Designing an antibody Fv against a staphylococcal bacteriocin

The target was a Staphylococcus bacteriocin of the lactococcin 972 family, possibly a single domain of the full protein.

Target sequence: MQKGRKSGGYWIRGTTNKSVISKYKHYTHQGHASVINGNGTHKSGGWKAKGHWSDAVLKRTKHGNEAFYDHT

Starting Fv: VH: EVQLVESGGGLVKPGGSLRLSCAASGFTFSRYEMSWVRQTPEKRLEWVATIFPGRGGTYFPDSVQGRFTISRDNAKNSLYLQMNSLRAEDTAVYYCARILEGSSGITFDSWGQGTTVTVSS VL: DIVMTQTPLSLSVTPGQPASISCKSSQSPEYDDIDFYYNWYLQKPGQSPQLLIYLASNRFSGVPDRFSGSGSGTDFTLKISRVEAEDVGVYYCLQTLQLPSTFGGGTKVEIK

Predicted structure:
């Protein structure tokens, strides 16, 4: 799991033993987080207002897990 | 009111190229994941391409991988499909589709009227 | 690729009677107990497809409550409790469990 400031927000992302995770909040704009696993299963946390977390969590695959963030 | 309007369809010979456009209105286009879905003359529906916002990338089935490219221009509220090396089996009505916000999986909540692509000698 | 098999191929229904459409996945979802990545669409004559049901059982906004979805494992069902004339068209299931996402072959519903 990695975390830190990104593009005016804070991004938490990576894999655990069971999951692929993306969590993002933007401090001044809307933020969005999403994930896709190696099977191509996709999950979005939805757009959230400034200061609120967008959370996407999905069952991981062995390979091919990816996490994303976006903001306005 | 959500509107998706496709254009750019036509008749093209095998091996040719064609570029489809989709004009979006009635929603904040840059926030939505977008897809192309086609309907064959036999009325079968086939997923063709998906573009996720930001760094989410682009995804295609093997049948079009390497021949088709999906892109977007958020400033123009437009989605594009570049189709190269066209084959007879690419003949279809091509729909622009919006993916439901916050959804799990690729859930198409709005569809355009479609544009017809015919690939024939 | 996951193959989605729809039955029946066509259905002729007296108005006001129930209808049931089946969709079977070639591959069981190996996923958590909560989410089933299956959608139902209706394409009315001369129109584009429209979303009815997502995640196997959730009715999309504006869809009448006579439509319901259910299922588990590989077997998924769309039910119409009382068919109306406006329900005529072709129904498609879609799996979004894995790429490539794949549609069923369609079920044509007619009024007799």
């Amino acid at each position: 799991m990695q975390k830190g400031r990104k593009s005016g927000g804070y991004w938490i992302r990576g894999t655990t033993n069971k999951s692929v995770i993306s969590k993002y909040k933007h401090y001044t704009h809307q933020g969005h987080a999403s994930v896709i696993n190696g099977n191509g299963t996709h999950k979005s946390g939805g757009w959230k207002a400034k200061g609120h977390w967008s959370d996407a969590v999905l069952k991981r695959t062995k390979h091919g897990n990816e996490a994303f963030y976006d903001h306005t | 009111e959500v509107q998706l309007v496709e254009s750019g369809g036509g008749l093209v010979k095998p091996g040719g190229s064609l570029r489809l456009s989709c004009a979006a209105s009635g929603f904040t286009f840059s926030r939505y994941e977008m897809s192309w879905v086609r309907q064959t003359p036999e009325k079968r529906l086939e997923w063709v391409a998906t573009i996720f916002p930001g760094r989410g990338g682009t995804y295609f089935p093997d049948s079009v991988q390497g021949r088709f490219t999906i892109s977007r221009d958020n400033a123009k509220n437009s989605l594009y499909l570049q189709m190269n090396s066209l084959r007879a089996e690419d003949t279809a009505v091509y729909y622009c589709a919006r993916i439901l916000e916050g959804s799990s999986g690729i859930t198409f909540d709005s569809w355009g009227q479609g544009t017809t692509v015919t690939v024939s000698s | 690729d996951i193959v989605m098999t729809q039955t029946p191929l066509s259905l002729s229904v007296t108005p006001g009677q129930p209808a049931s459409i089946s969709c079977k996945s070639s591959q069981s979802p190996e996923y958590d107990d909560i989410d089933f990545y299956y959608n139902w669409y209706l394409q009315k004559p001369g129109q584009s497809p429209q979303l009815l049901i997502y995640l196997a059982s959730n009715r999309f906004s504006g869809v009448p409550d006579r439509f319901s979805g259910s299922g588990s494992g590989t077997d998924f069902t769309l039910k119409i409790s009382r068919v109306e004339a406006e329900d005529v068209g072709v129904y498609y299931c879609l799996q979004t469990l894995q790429l490539p996402s794949t549609f069923g072959g369609g079920t044509k519903v007619e009024i007799k």

The site lay mostly on strands of the target, including H32, S34, I36, G40 to S44, E66, F68 and D70, with loop residues such as N39 and W47 alongside. Binder residues are marked VH or VL and numbered sequentially along each chain. Nothing was assayed, so all structures and effects on binding are model predictions. Each candidate was made from, and compared with, the best design so far, called the parent sequence. The starting Fv could not be placed reliably on the target.

1. The candidate carrying VH R31K/E33Y and VL L99F outperformed the starting Fv in silico and became the parent sequence. A defined complex emerged, with VH K31 against target W47. VH Y33 lay on target H42 and hydrogen-bonded to it and to S34, using both its ring and its hydroxyl. VL F99 covered target I36 and G40 and made a main-chain hydrogen bond with N39. The three swaps arrived together, so none could take sole credit.

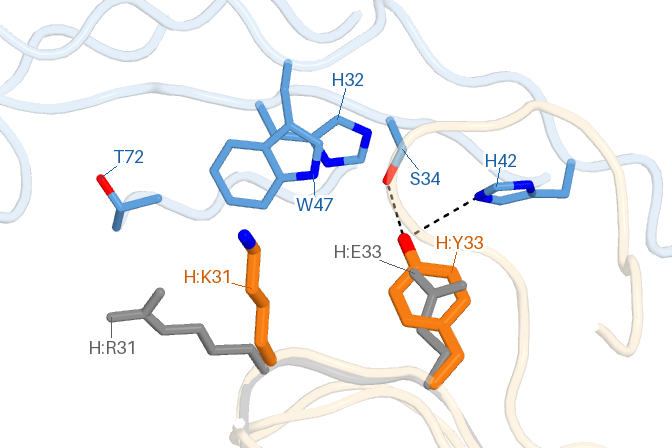
VH R31K/E33Y near target S34, H42 and W47, with the old binder laid onto the new pose; old side chains are gray, new ones orange and target residues blue. The close-ups each come from a single predicted structure, whose polar contacts are dashed; the text counts only contacts that most of the models share.

2. VH G56A/S103D with VL D33L was predicted to diminish binding greatly and was discarded. In the parent sequence, VH G56 grazed target F68, VH S103 grazed H42 and S44, and VL D33 formed a salt bridge with K43. The candidate had no reliable placement. Crowding, a new charge in CDR-H3 or the lost charge pair could each have contributed.

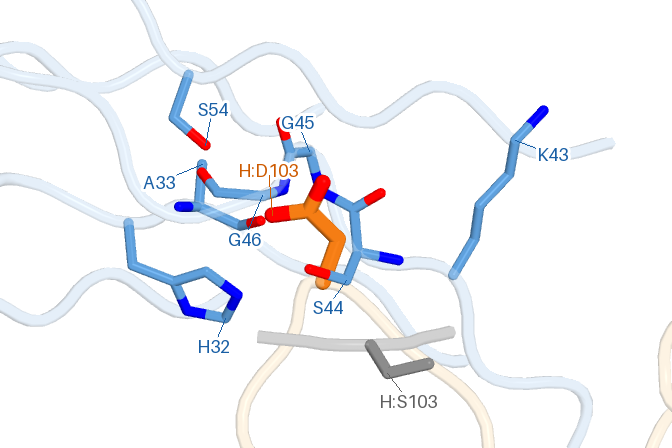
VH S103D near target H32 and K43 to G46, with the candidate laid onto the earlier pose.

3. The swaps VH Y33R/S103K and VL F99T underperformed badly in silico and were dropped. Again no dependable complex was found. The candidate gave up the rings that had covered target H42, I36 and G40, and added positive charge near a histidine- and lysine-bearing surface. Either change might have been responsible.

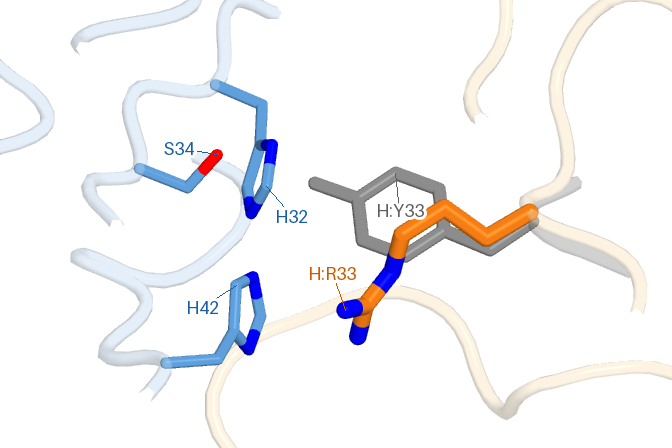
VH Y33R near target H32, S34 and H42, with the candidate laid onto the earlier pose.

4. Pairing VH S103T with VL Y31S was predicted to boost binding, and both swaps were kept. Where serine had only brushed the target, VH T103 made a main-chain hydrogen bond with S44, perhaps because its branched side chain steadied the loop. VL S31 touched target K59, as the tyrosine had. Elsewhere, VH R55 engaged target Y69 and VH E101 reached G46. The gain came despite lost contacts with target T41 and K43, including the VL D33 salt bridge.

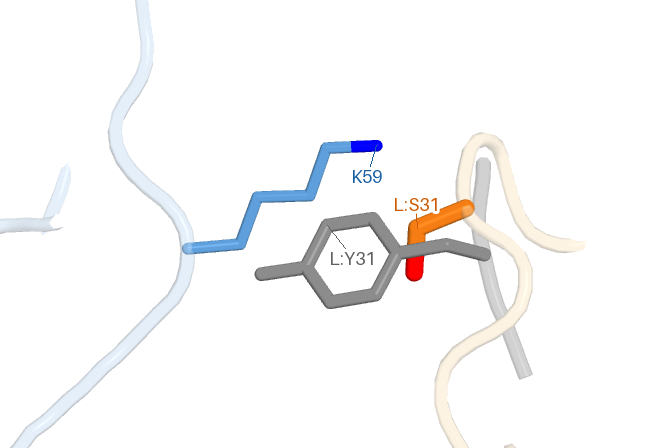
VL Y31S beside target K59, with the old binder laid onto the new pose.

5. With VL D32E/Q98R/S101Y, the candidate outperformed the parent sequence by a wide margin in silico and replaced it. VL 32 stayed clear of the target, and VL R98 rested on target N39 as the glutamine had. The clearest change was VL Y101, which reached where serine had not, lying on target G40 and hydrogen-bonding to its backbone. Glycine leaves the main chain exposed, which plausibly suited a flat ring with a hydroxyl. VH S104 and G105 also gained hydrogen bonds to target S44 and H42, and the VL D33 salt bridge returned, while VH R55 left Y69.

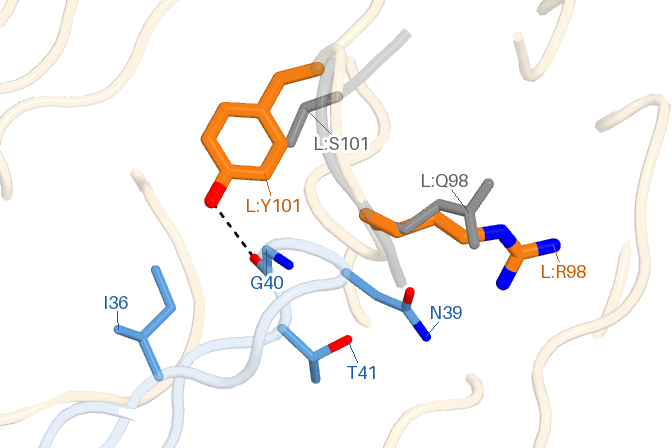
VL Q98R/S101Y near target I36, N39, G40 and T41.

6. The single swap VH I106H was predicted to diminish binding sharply and was rejected. Isoleucine had sat against target H42, whereas histidine hardly reached it. A new contact between VH K31 and target T72 did not compensate. The position seemed to need an aliphatic surface against the imidazole, which a second polar ring could not supply.

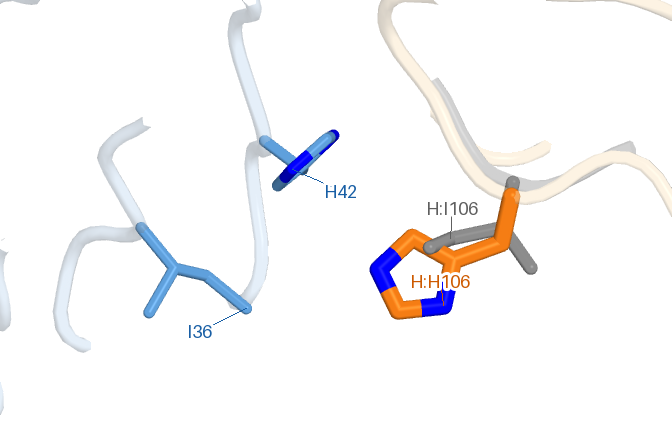
VH I106H near target I36 and H42.

7. VH E101L together with VL Y101N underperformed in silico, so the parent sequence stood. Leucine still lay against target W47 but could not make the glutamate's hydrogen bond. The shorter VL N101 lost touch with target G40, and VL F99 shifted from N39 toward I36. Both swaps removed a hydrogen bond, and their costs could not be separated.

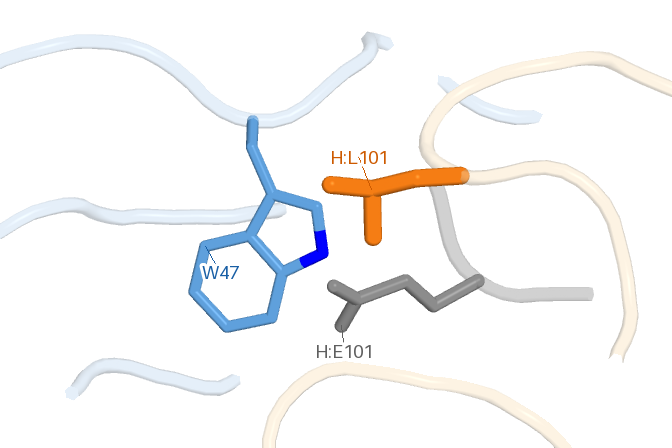
VH E101L beside target W47.

8. On its own, VH T103I underperformed severely in silico and was set aside. Threonine by then only skimmed target H42 and S44, yet with isoleucine the Fv had no credible placement. Such light contacts did not explain the result. Since serine and threonine had both been accommodated, the loop may have needed a small side chain or a hydroxyl here.

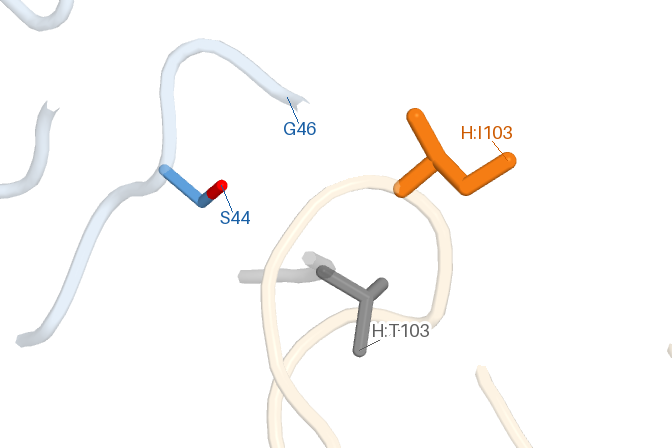
VH T103I near target S44 and G46, with the candidate laid onto the earlier pose.

9. The combination of VH G102S and VL L97N was predicted to diminish binding and was not kept. VH G102 had lain lightly along target H32, S44, G46 and W47, and serine added a hydrogen bond to the W47 backbone. VL N97 retained the main-chain bond to target T41, while the VL D33 salt bridge disappeared. The new hydrogen bond was not enough, possibly because glycine's flexibility or leucine's nonpolar bulk mattered more.

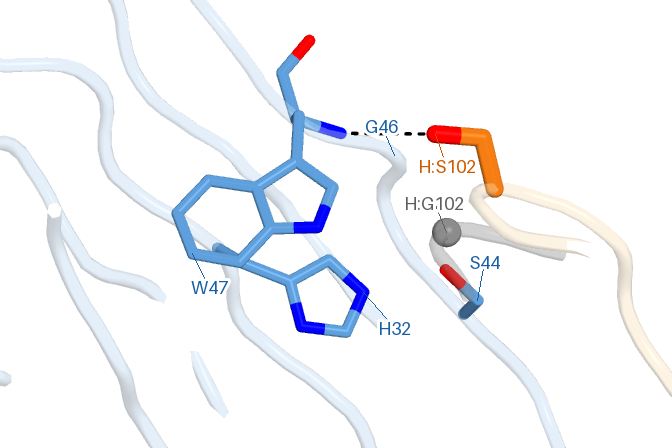
VH G102S near target H32, S44, G46 and W47.

10. VH K31T/P53R/Y59F left predicted binding about the same, and the parent sequence was retained. VH T31 gave up the lysine's salt bridge with target D70 and its bond to the H71 backbone, but VH R53 formed its own bridge to D70, where proline had hardly touched. VH F59 still covered target I36 but lacked the hydroxyl that had bonded to E66. VH Y33 lost its bond to target H42, and VL Y37 settled against T41. Gains and losses may have cancelled.

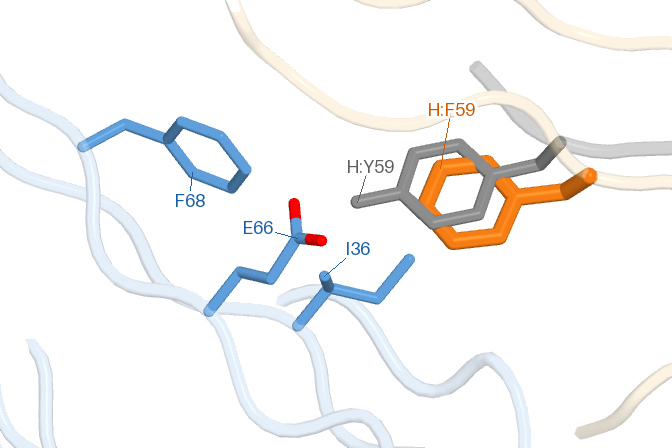
VH Y59F near target I36, E66 and F68.

11. The candidate with VH F52Y and VL E30R roughly matched the parent sequence in silico and was not adopted. VH Y52 stayed against target H42 and F68 but left I36. It gained a hydrogen bond to H42 while VH Y33 and G105 lost theirs, suggesting an exchange of partners with little net benefit. VL E30 had only brushed target N39, and arginine made no lasting contact.

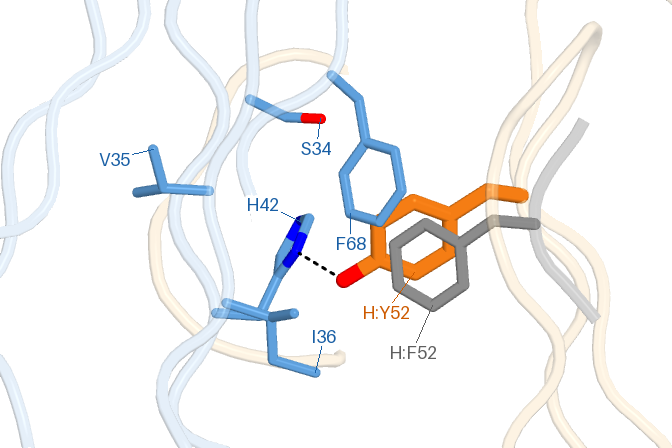
VH F52Y near target S34, I36, H42 and F68.

12. For VH K31N with VL L97Q, the prediction was greatly diminished binding, and neither swap was kept. VH N31 traded the lysine's contacts with target D70 and H71 for contacts with W47. VL Q97 lost the main-chain bond to target T41. Hydrogen bonds from VH S104, VH G105 and VL Y37 to target S44 and H42 also vanished, suggesting that the hold on the whole strand had loosened.

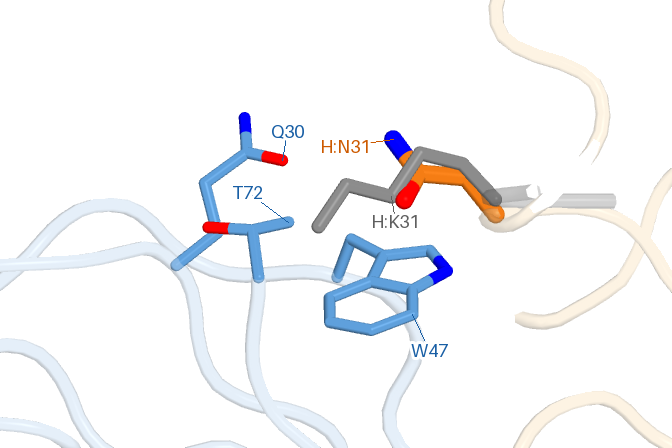
VH K31N near target Q30, W47 and T72, with the old binder laid onto the new pose.

13. VH Y33Q alone heavily underperformed in silico and was rejected. The tyrosine had covered target H42 and bonded to it and S34, whereas the glutamine candidate could not be placed with confidence. Glutamine can hydrogen-bond, so the ring's shape and reach were probably important. Designs with glutamate or arginine here had also lacked a reliable placement.

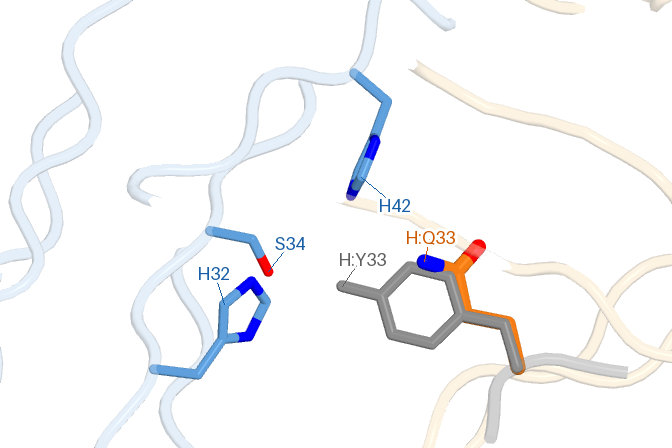
VH Y33Q near target H32, S34 and H42, with the candidate laid onto the earlier pose.

14. Combining VH F52I with VL Y37F/Y101Q was predicted to diminish binding, leaving the parent sequence unchanged. VH F52 had spanned target I36, H42 and F68, but isoleucine only grazed I36. VL F37 lacked the hydroxyl that had bonded to the target H42 backbone, and VL Q101 scarcely reached G40. Each swap thinned the interface, so none could be singled out.

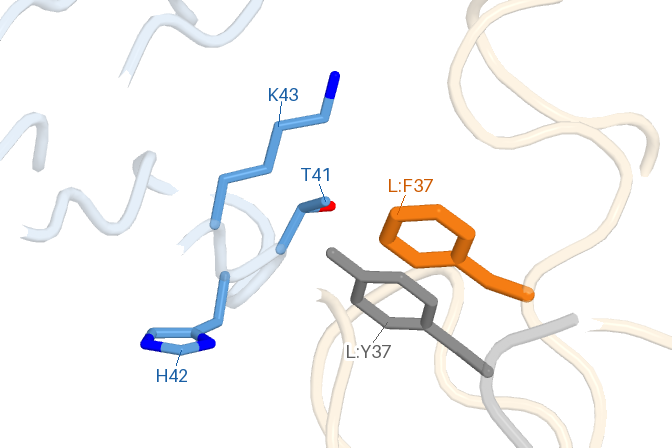
VL Y37F near target T41, H42 and K43.

15. The lone swap VH S104G outperformed the parent sequence in silico and was carried forward. It removed a hydrogen bond to the target S44 backbone, leaving only light contact with H42 and K43. The VL D33 salt bridge and the ring contact of VL Y101 with target G40 also lapsed. However, VH K31 and E101 gained hydrogen bonds with target W47, and K31 reached T72. Glycine may have let CDR-H3 relax, seating the heavy chain better.

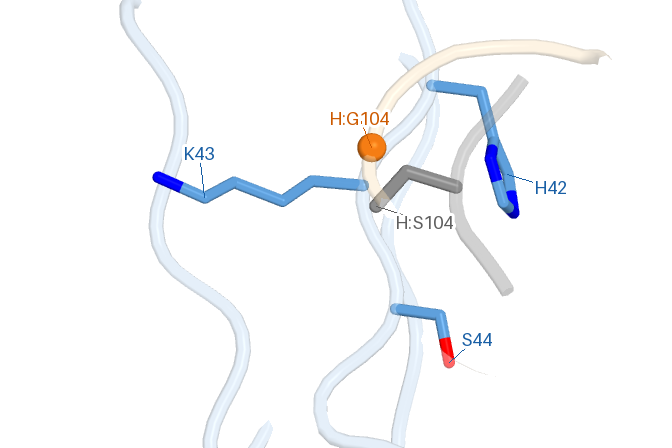
VH S104G near target H42, K43 and S44.

Candidate 15 was the best design overall and far outperformed the start in silico, with a confidently modelled interface. It carried VH R31K/E33Y/S103T/S104G and VL Y31S/D32E/Q98R/L99F/S101Y.

Final Fv: VH: EVQLVESGGGLVKPGGSLRLSCAASGFTFSKYYMSWVRQTPEKRLEWVATIFPGRGGTYFPDSVQGRFTISRDNAKNSLYLQMNSLRAEDTAVYYCARILEGTGGITFDSWGQGTTVTVSS VL: DIVMTQTPLSLSVTPGQPASISCKSSQSPESEDIDFYYNWYLQKPGQSPQLLIYLASNRFSGVPDRFSGSGSGTDFTLKISRVEAEDVGVYYCLQTLRFPYTFGGGTKVEIK

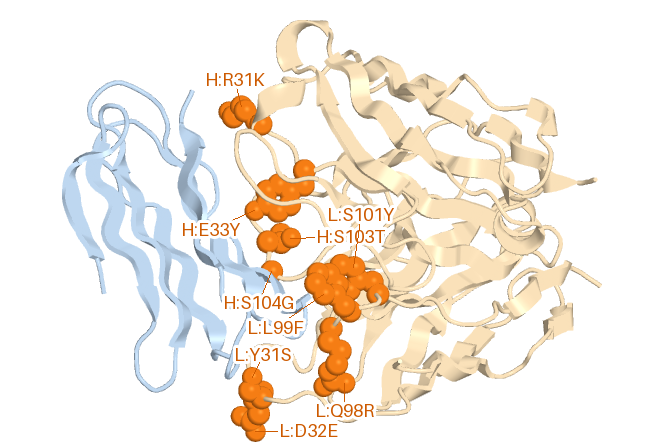
The final complex, with the target pale blue, the binder pale orange and side chains that differ from the start as orange spheres.

The predictions favored a binder that surrounded target H42, with tyrosine at VH 33, an aromatic ring at VH 52 and isoleucine at VH 106. They also favored hydrogen bonds along the target's exposed N39 to H42 backbone, from the main chain of VL F99 and VH G105 and the hydroxyls of VL Y37 and Y101. VH Y59 and VL F99 covered target I36, while VH K31 and E101 held W47, although evidence for these positions came from combined swaps. CDR-H3 did best with small residues, G102, T103 and G104, and the salt bridges to target K43 and D70 were absent from the best design. The clearest things to avoid were loss of the ring at VH 33, histidine at VH 106 and a larger, nonpolar side chain at VH 103.